Our target is D,D-heptose 1,7-bisphosphate phosphatase from Desulfobacterales: MPITTVFIDRDGVINQDSPHYIKTVDEFHFLPRSPEAFALLKAHGLSAMVITNQSVIGRGWVTRKTLSAIFDKMTAGIEAAGGSVDGIFFCPHTPDDGCACRKPKPGLIHDACNTHGIDPASSAMIGDSAKDILCGKAAGCAATVLVRTGTPDKALAALDAEGQRPDHVADTLFDAVRWVLDTLGS

We start from this 87-residue minibinder: SEEEKKELLEFLKILEKFMAERKKNKDDKKDKKPKLTPKQQKAQFYLFEKVSEYSKKNGDEEDIDYDDYSNDEFDETLIKKIKKYLQ

Backbone model:
Amino acid sequence: MPITTVFIDRDGVINQDSPHYIKTVDEFHFLPRSPEAFALLKAHGLSAMVITNQSVIGRGWVTRKTLSAIFDKMTAGIEAAGGSVDGIFFCPHTPDDGCACRKPKPGLIHDACNTHGIDPASSAMIGDSAKDILCGKAAGCAATVLVRTGTPDKALAALDAEGQRPDHVADTLFDAVRWVLDTLGS
Amino acid sequence: SEEEKKELLEFLKILEKFMAERKKNKDDKKDKKPKLTPKQQKAQFYLFEKVSEYSKKNGDEEDIDYDDYSNDEFDETLIKKIKKYLQ
């Protein structure tokens, strides 16, 4: 079944992550070639959906207005490189909230699939943490890719403890997109 | 610094009070977990920012992913770290 859609984590994949959270527009910084990865997906006719946990909302540290502005900066930078963001799905919750959407639960991917008419078996999930890989697997994505731009040893150790592995490990988002296109594209 | 220390102690008291209230609420027959109030959120944010600042200054940053913490785990960790820095 040909891949039509890539689900992409934001922090540690598209932009530099921070142990202090990304709380303002100025704190958002693209990782190298992240916008170009979206451009490459667009050039090959694949949809790109952003899937992100944003507990800063539930913690009350960031307003939805500010988060929207951060997403606008992200989208604008991607568009300037010739890419597009075809959807943004985020979980505003903390672990205490017991929601259905916080990764590793698959709710955000399910929401994206329902909204856009996507078969998860025609998709891949790209992330930097064990939560992302587990989320993609739980949603039934055809492939999961771990990028090394987060904390890859921690992610792999956590996955190993769950008896799981990503289908591929790539150095960056751009490399992950190349792998998806080369391996799963038609 | 003495003014900052006084402010830290006030926020610590606030956070400890909220933790105690959450512990009492676990014993109640309620269908929903209580959400953080704006006062709880502000106290948590203030102390988190201070822990981050002091960890950088003292060179003892730990690789802790606070995003996975429950509110009790988060608050307990913040209180422990702040008390360490106030010694």
């Amino acid at each position: 079944m040909p891949i039509t859609t890539v689900f992409i984590d934001r922090d540690g994949v598209i932009n530099q992550d921070s142990p202090h959270y990304i709380k303002t527009v100025d704190e958002f910084h693209f990782l190298p070639r992240s916008p170009e990865a979206f451009a490459l997906l667009k050039a090959h006719g694949l949809s790109a959906m952003v899937i992100t946990n944003q507990s800063v909302i539930g913690r009350g540290w960031v307003t939805r207005k500010t988060l929207s502005a951060i997403f606008d900066k992200m989208t604008a930078g991607i568009e300037a490189a010739g890419g597009s963001v075809d959807g943004i799905f985020f979980c505003p919750h903390t672990p205490d909230d017991g929601c259905a959407c916080r990764k590793p639960k698959p709710g955000l991917i399910h929401d994206a699939c329902n909204t856009h008419g996507i078969d998860p078996a025609s998709s891949a999930m790209i992330g930097d943490s064990a939560k992302d890989i587990l989320c993609g697997k739980a949603a039934g994505c055809a492939a999961t890719v771990l990028v090394r731009t987060g904390t890859p040893d921690k992610a792999l150790a956590a996955l190993d403890a769950e008896g799981q592995r990503p289908d591929h490990v790539a150095d960056t988002l751009f490399d992950a997109v190349r792998w998806v296109l080369d391996t799963l594209g038609s | 610094s003495e003014e900052e220390k006084k402010e830290l102690l006030e926020f610590l008291k606030i956070l400890e009070k909220f933790m105690a209230e959450r512990k009492k609420n676990k014993d109640d027959k309620k269908d929903k977990k209580p959400k953080l109030t704006p006062k709880q959120q502000k106290a948590q944010f203030y102390l988190f920012e201070k822990v981050s600042e002091y960890s950088k200054k003292n060179g003892d940053e730990e690789d802790i992913d606070y995003d996975d913490y429950s509110n009790d785990e988060f608050d307990e960790t913040l209180i422990k770290k702040i008390k360490k820095y106030l010694q």

Let's look at the site. The binder's second helix lies against target H20, Y21, K23 and W61. The loop after it brings acidic side chains to target R102 and K131, and the third helix reaches target D96 and W61.

Nothing here is measured: both structures and outcomes come from prediction. Each mutant carries substitutions in the template, our best binder so far, and is compared with it.

## Mutant 1

We begin with D65L and S70K, and the mutant is expected to be a far weaker binder. The original loop residues only graze the target, D65 at K131 and K154, S70 at D96. Both substitutions make the loop less negative, which may matter near those lysines, but no reliable complex emerges to confirm it.

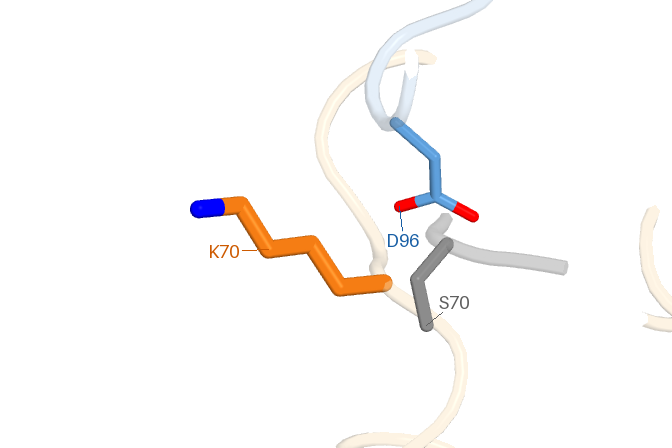
S70K near target D96, with the old side chain gray, the new one orange and target residues blue. Throughout, dashed lines are the polar contacts of just the one model drawn; the text counts only contacts that most of the models share.

## Mutant 2

F45K with F74R is predicted to bind far more weakly, with no dependable placement. Both phenylalanines rest on target W61, and F45 also on target K23. Positive charges plausibly make poor replacements for that nonpolar cover.

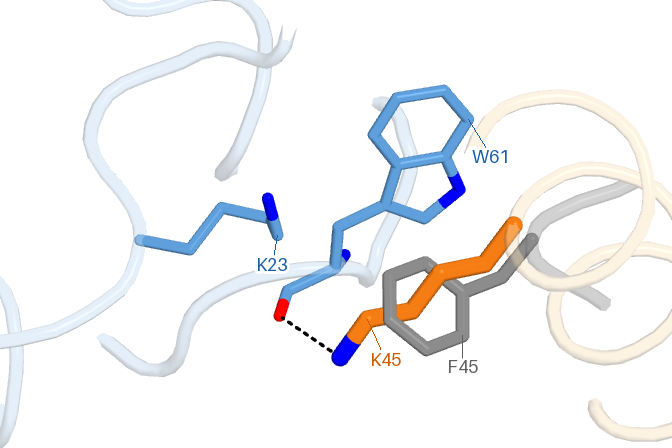
F45K beside target K23 and W61.

## Mutant 3

For K33R and F48I, expected binding drops sharply and the docking becomes uncertain. K33 hardly reaches the target, whereas F48 nestles against its H20, Y21 and W61. Losing a flat ring among aromatics is the likelier cause, though untested alone.

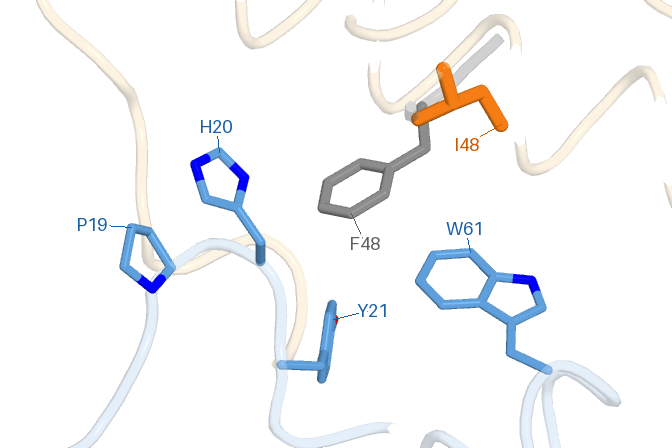
F48I laid onto the template's pose, with target P19, H20, Y21 and W61.

## Mutant 4

Next come F45H and D65E, giving a much weaker predicted binder with no trustworthy pose. D65E keeps its charge at the interface's edge, so suspicion falls on the more polar histidine beside target W61.

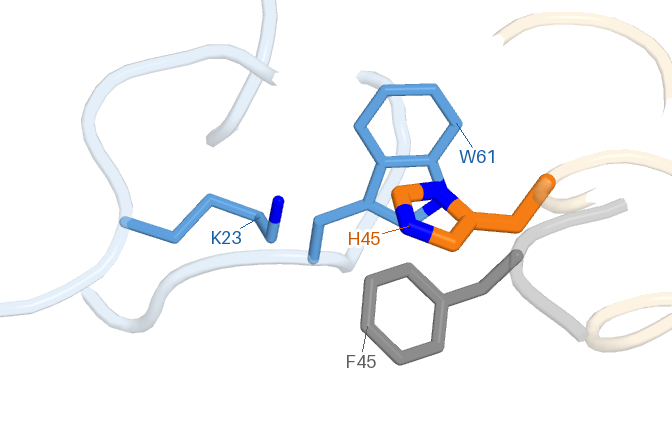
F45H beside target K23 and W61.

## Mutant 5

With E49L and D67E, we expect far weaker binding, and the complex is unresolved. Leucine cannot keep E49's salt bridge to target K23. D67 hydrogen-bonds to target S55 and pairs with target R102 and K131, an arrangement a longer acid may not fit.

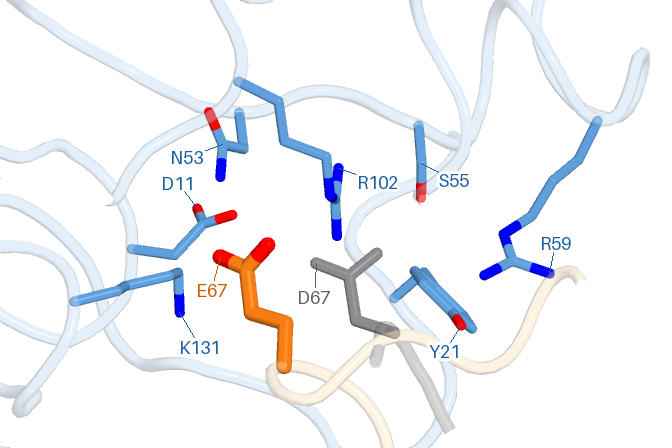
D67E among target D11, Y21, N53, S55, R59, R102 and K131.

## Mutant 6

D65Y plus Y69W is expected to be a weaker binder. Both positions start with only glancing contact. Now Y65 leans on target D17 and P19, and W69's backbone hydrogen-bonds to target R59. But binder D67 loses its salt bridge to target K131, which may outweigh those gains.

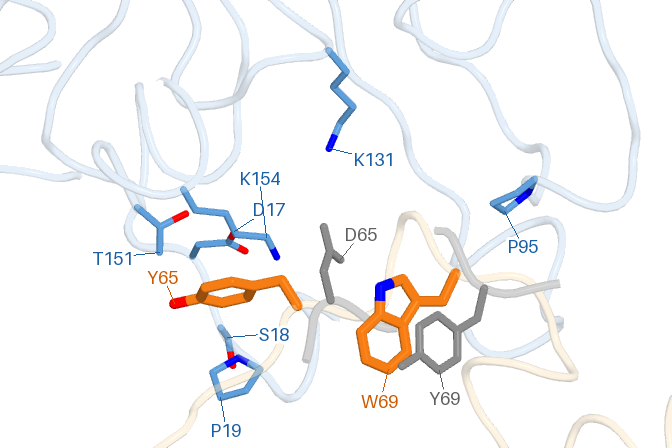
D65Y and Y69W with target D17, S18, P19, P95, K131, T151 and K154.

## Mutant 7

Pairing S52N with D68W also weakens predicted binding. N52 keeps serine's hydrogen bond to target H20. W68, however, merely lies against target K131, where aspartate paired with both K131 and R102. This basic patch probably prefers an acid.

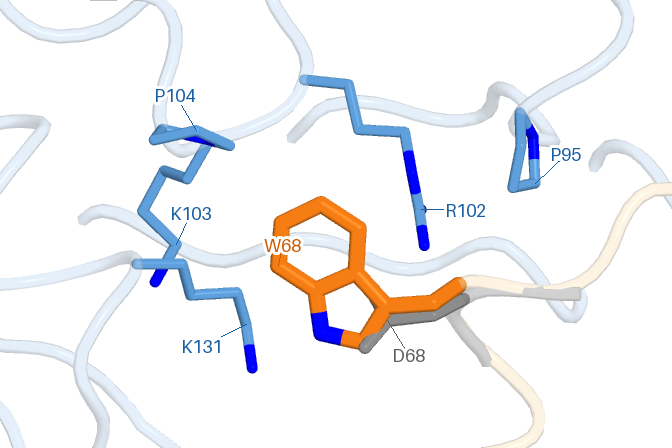
D68W near target P95, R102, K103, P104 and K131.

## Mutant 8

F45W and F74Y together are expected to bind much more weakly, and no convincing complex forms. Both residues stay aromatic, but added bulk and polar groups may not fit where the phenylalanines meet target W61.

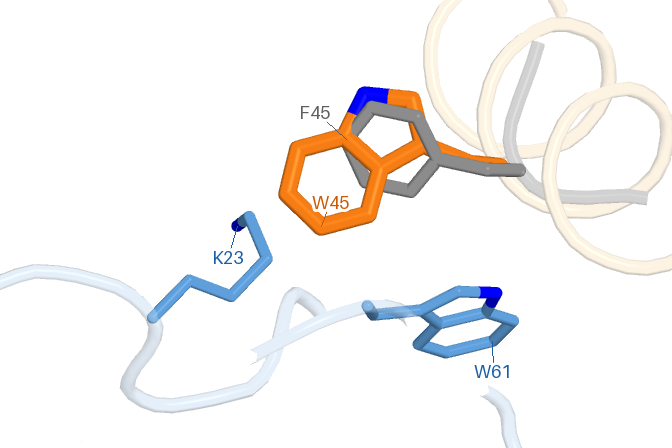
F45W beside target K23 and W61.

## Mutant 9

Q44Y with S70H brings a steep fall in predicted binding. In the template, Q44 sits against target W61 and S70 brushes target D96. Larger rings could crowd either spot, but without a credible pose we cannot tell.

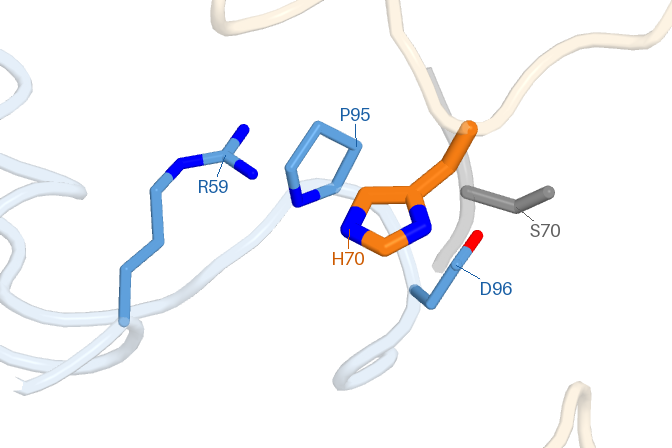
S70H near target R59, P95 and D96.

## Mutant 10

Take F48K and F74I: this is expected to be a far weaker binder, with no settled position. Both rings leave target W61, and a charge replaces the one touching target H20 and Y21. That again suggests F48 matters, though isoleucine may share the blame.

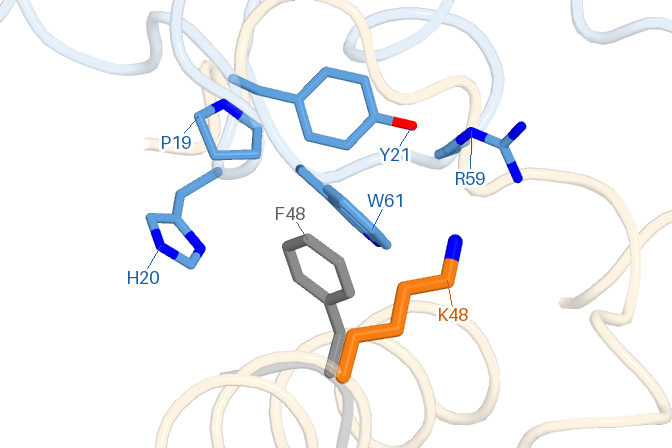
F48K laid onto the template's pose, with target P19, H20, Y21, R59 and W61.

## Mutant 11

S52M with D68E is expected to be a stronger binder and becomes the template. M52 gives up serine's hydrogen bond but still lies against target H20, and E68 keeps a salt bridge to target K131. Binder Q44 and D67 gain hydrogen bonds to target W61 and Y21, respectively, while other polar contacts disappear. Better overall seating may explain the gain, which we cannot assign to either substitution.

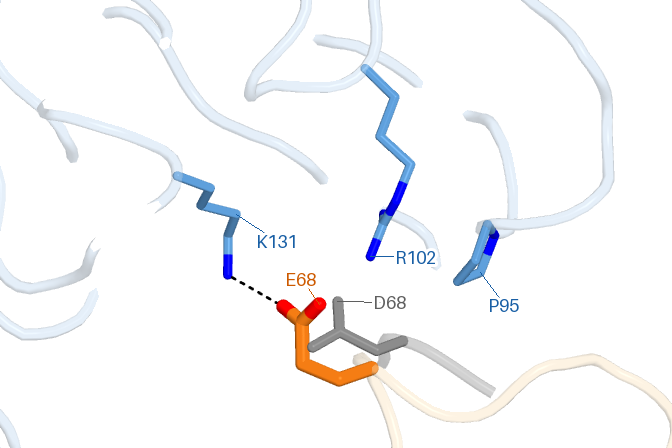
D68E near target P95, R102 and K131.

## Mutant 12

With F45L and F74L, predicted binding strengthens, and we carry both forward. The leucines keep the phenylalanines' partners: target K23 and W61 for L45, target R59 and W61 for L74. Binder E49 gains a hydrogen bond to target H20, and binder D63 and D67 gain salt bridges to target K154 and K131, although binder N71 loses some contacts. Perhaps smaller nonpolar side chains let the binder settle more comfortably.

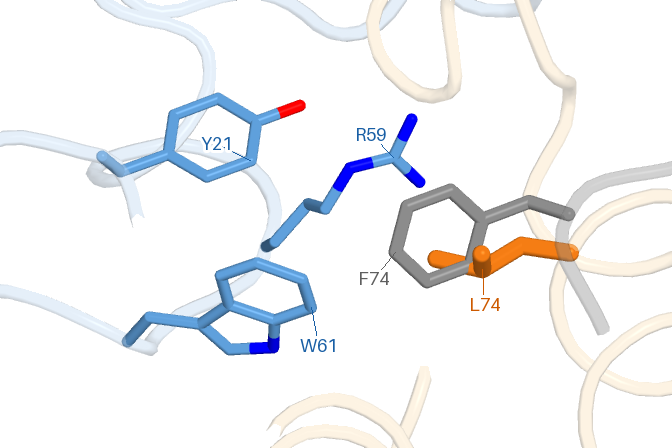
F74L against target Y21, R59 and W61.

## Mutant 13

K6E and K33P yield a weaker expected binder. Neither lysine holds a lasting contact, nor does E6, while P33 now touches target D96. Binder L45 slips off target K23, and binder E49 trades its hydrogen bond from target H20 to Y21. The effect may be indirect; the contacts leave its cause unclear.

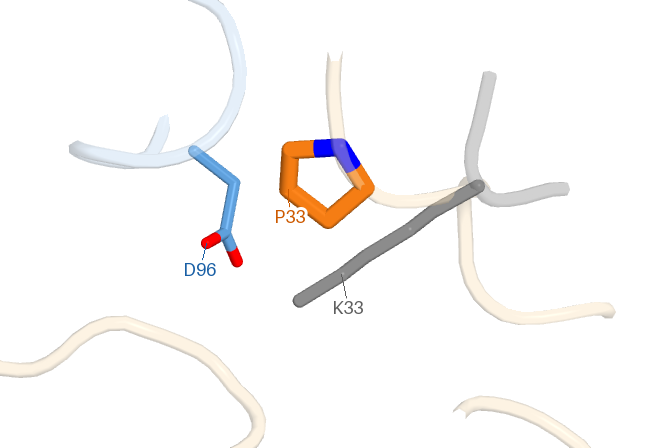
K33P near target D96.

## Mutant 14

Combining L45D and E68W, we get a far weaker predicted binder that cannot be placed reliably. A charge replaces leucine against target W61, and tryptophan removes the acid now pairing with target R102 and K131. Either could be costly.

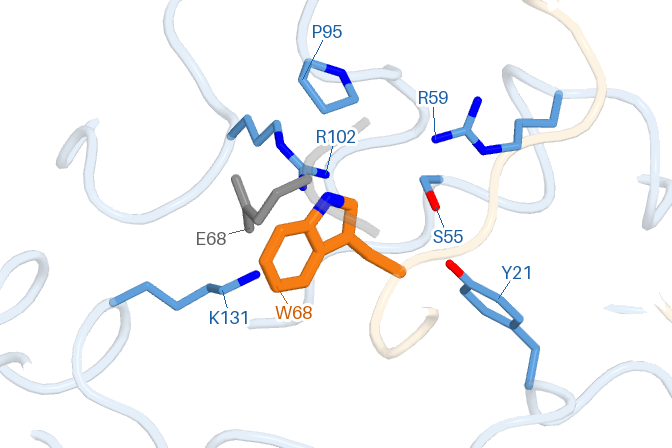
E68W laid onto the template's pose, with target Y21, S55, R59, P95, R102 and K131.

## Mutant 15

M52F with L74S is expected to bind much more weakly. F52 covers target P19 and H20 just as methionine does, but S74 loses leucine's hold on target R59 and W61. The binder also drops its salt bridge to target K154. Lost packing at position 74 is the simplest reading, though F52 may contribute.

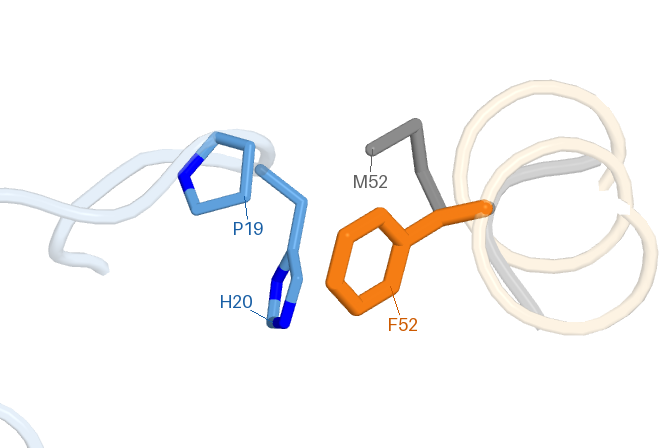
M52F against target P19 and H20.

## Mutant 16

E49D and D67E leave predicted binding far weaker and the pose undetermined. Both keep their charge but change their reach. E49 extends to target H20 and K23, while D67 sits among target Y21, S55, R102 and K131, so charge alone is apparently not enough.

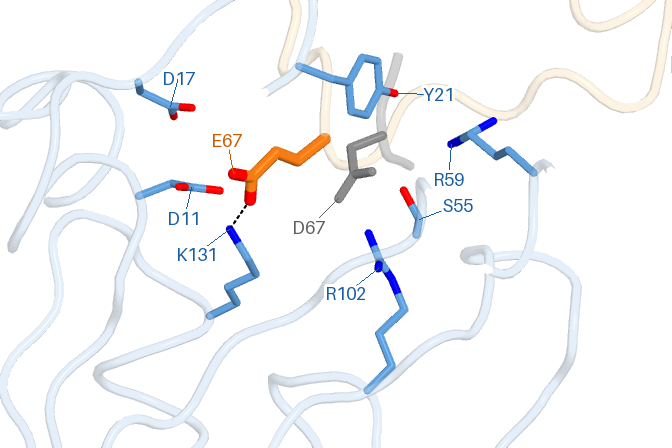
D67E among target D11, D17, Y21, S55, R59, R102 and K131.

## What the target wants

Our best design is mutant 12, carrying F45L, S52M, D68E and F74L: SEEEKKELLEFLKILEKFMAERKKNKDDKKDKKPKLTPKQQKAQLYLFEKVMEYSKKNGDEEDIDYDEYSNDELDETLIKKIKKYLQ

It is expected to be a far stronger binder than the start, and its interface is predicted with confidence.

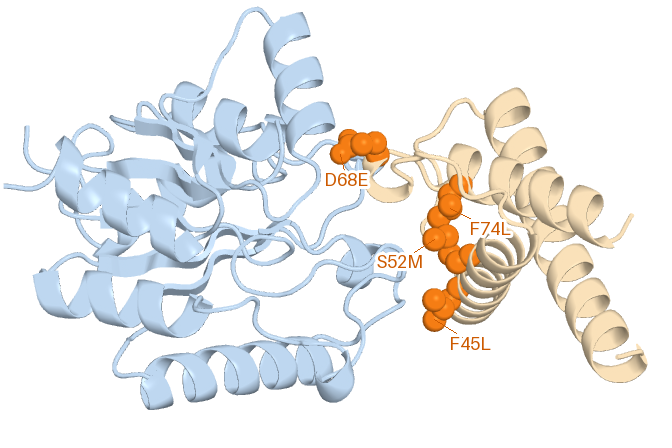
The final complex, target pale blue and binder pale orange, with side chains that differ from the start as orange spheres.

So what do the predictions favor? Remember that substitutions came in pairs, so single-position preferences are inferences.

First, they favor nonpolar cover around target W61: leucine at binder positions 45 and 74, with phenylalanine at 48 also meeting target H20 and Y21. Methionine at 52 extends that cover to target P19, and glutamine at 44 hydrogen-bonds to target W61.

Second, they favor acids of the appropriate length. Binder E49 pairs with target K23, D63 with target K154, and D67 and E68 with target R102 and K131. Backbone hydrogen bonds from binder Y66 and Y69 to target R59 support that loop.

Finally, they argue against charged, polar or oversized residues at binder positions 45 and 74, replacing the ring at 48, lengthening D67, or putting tryptophan at 68.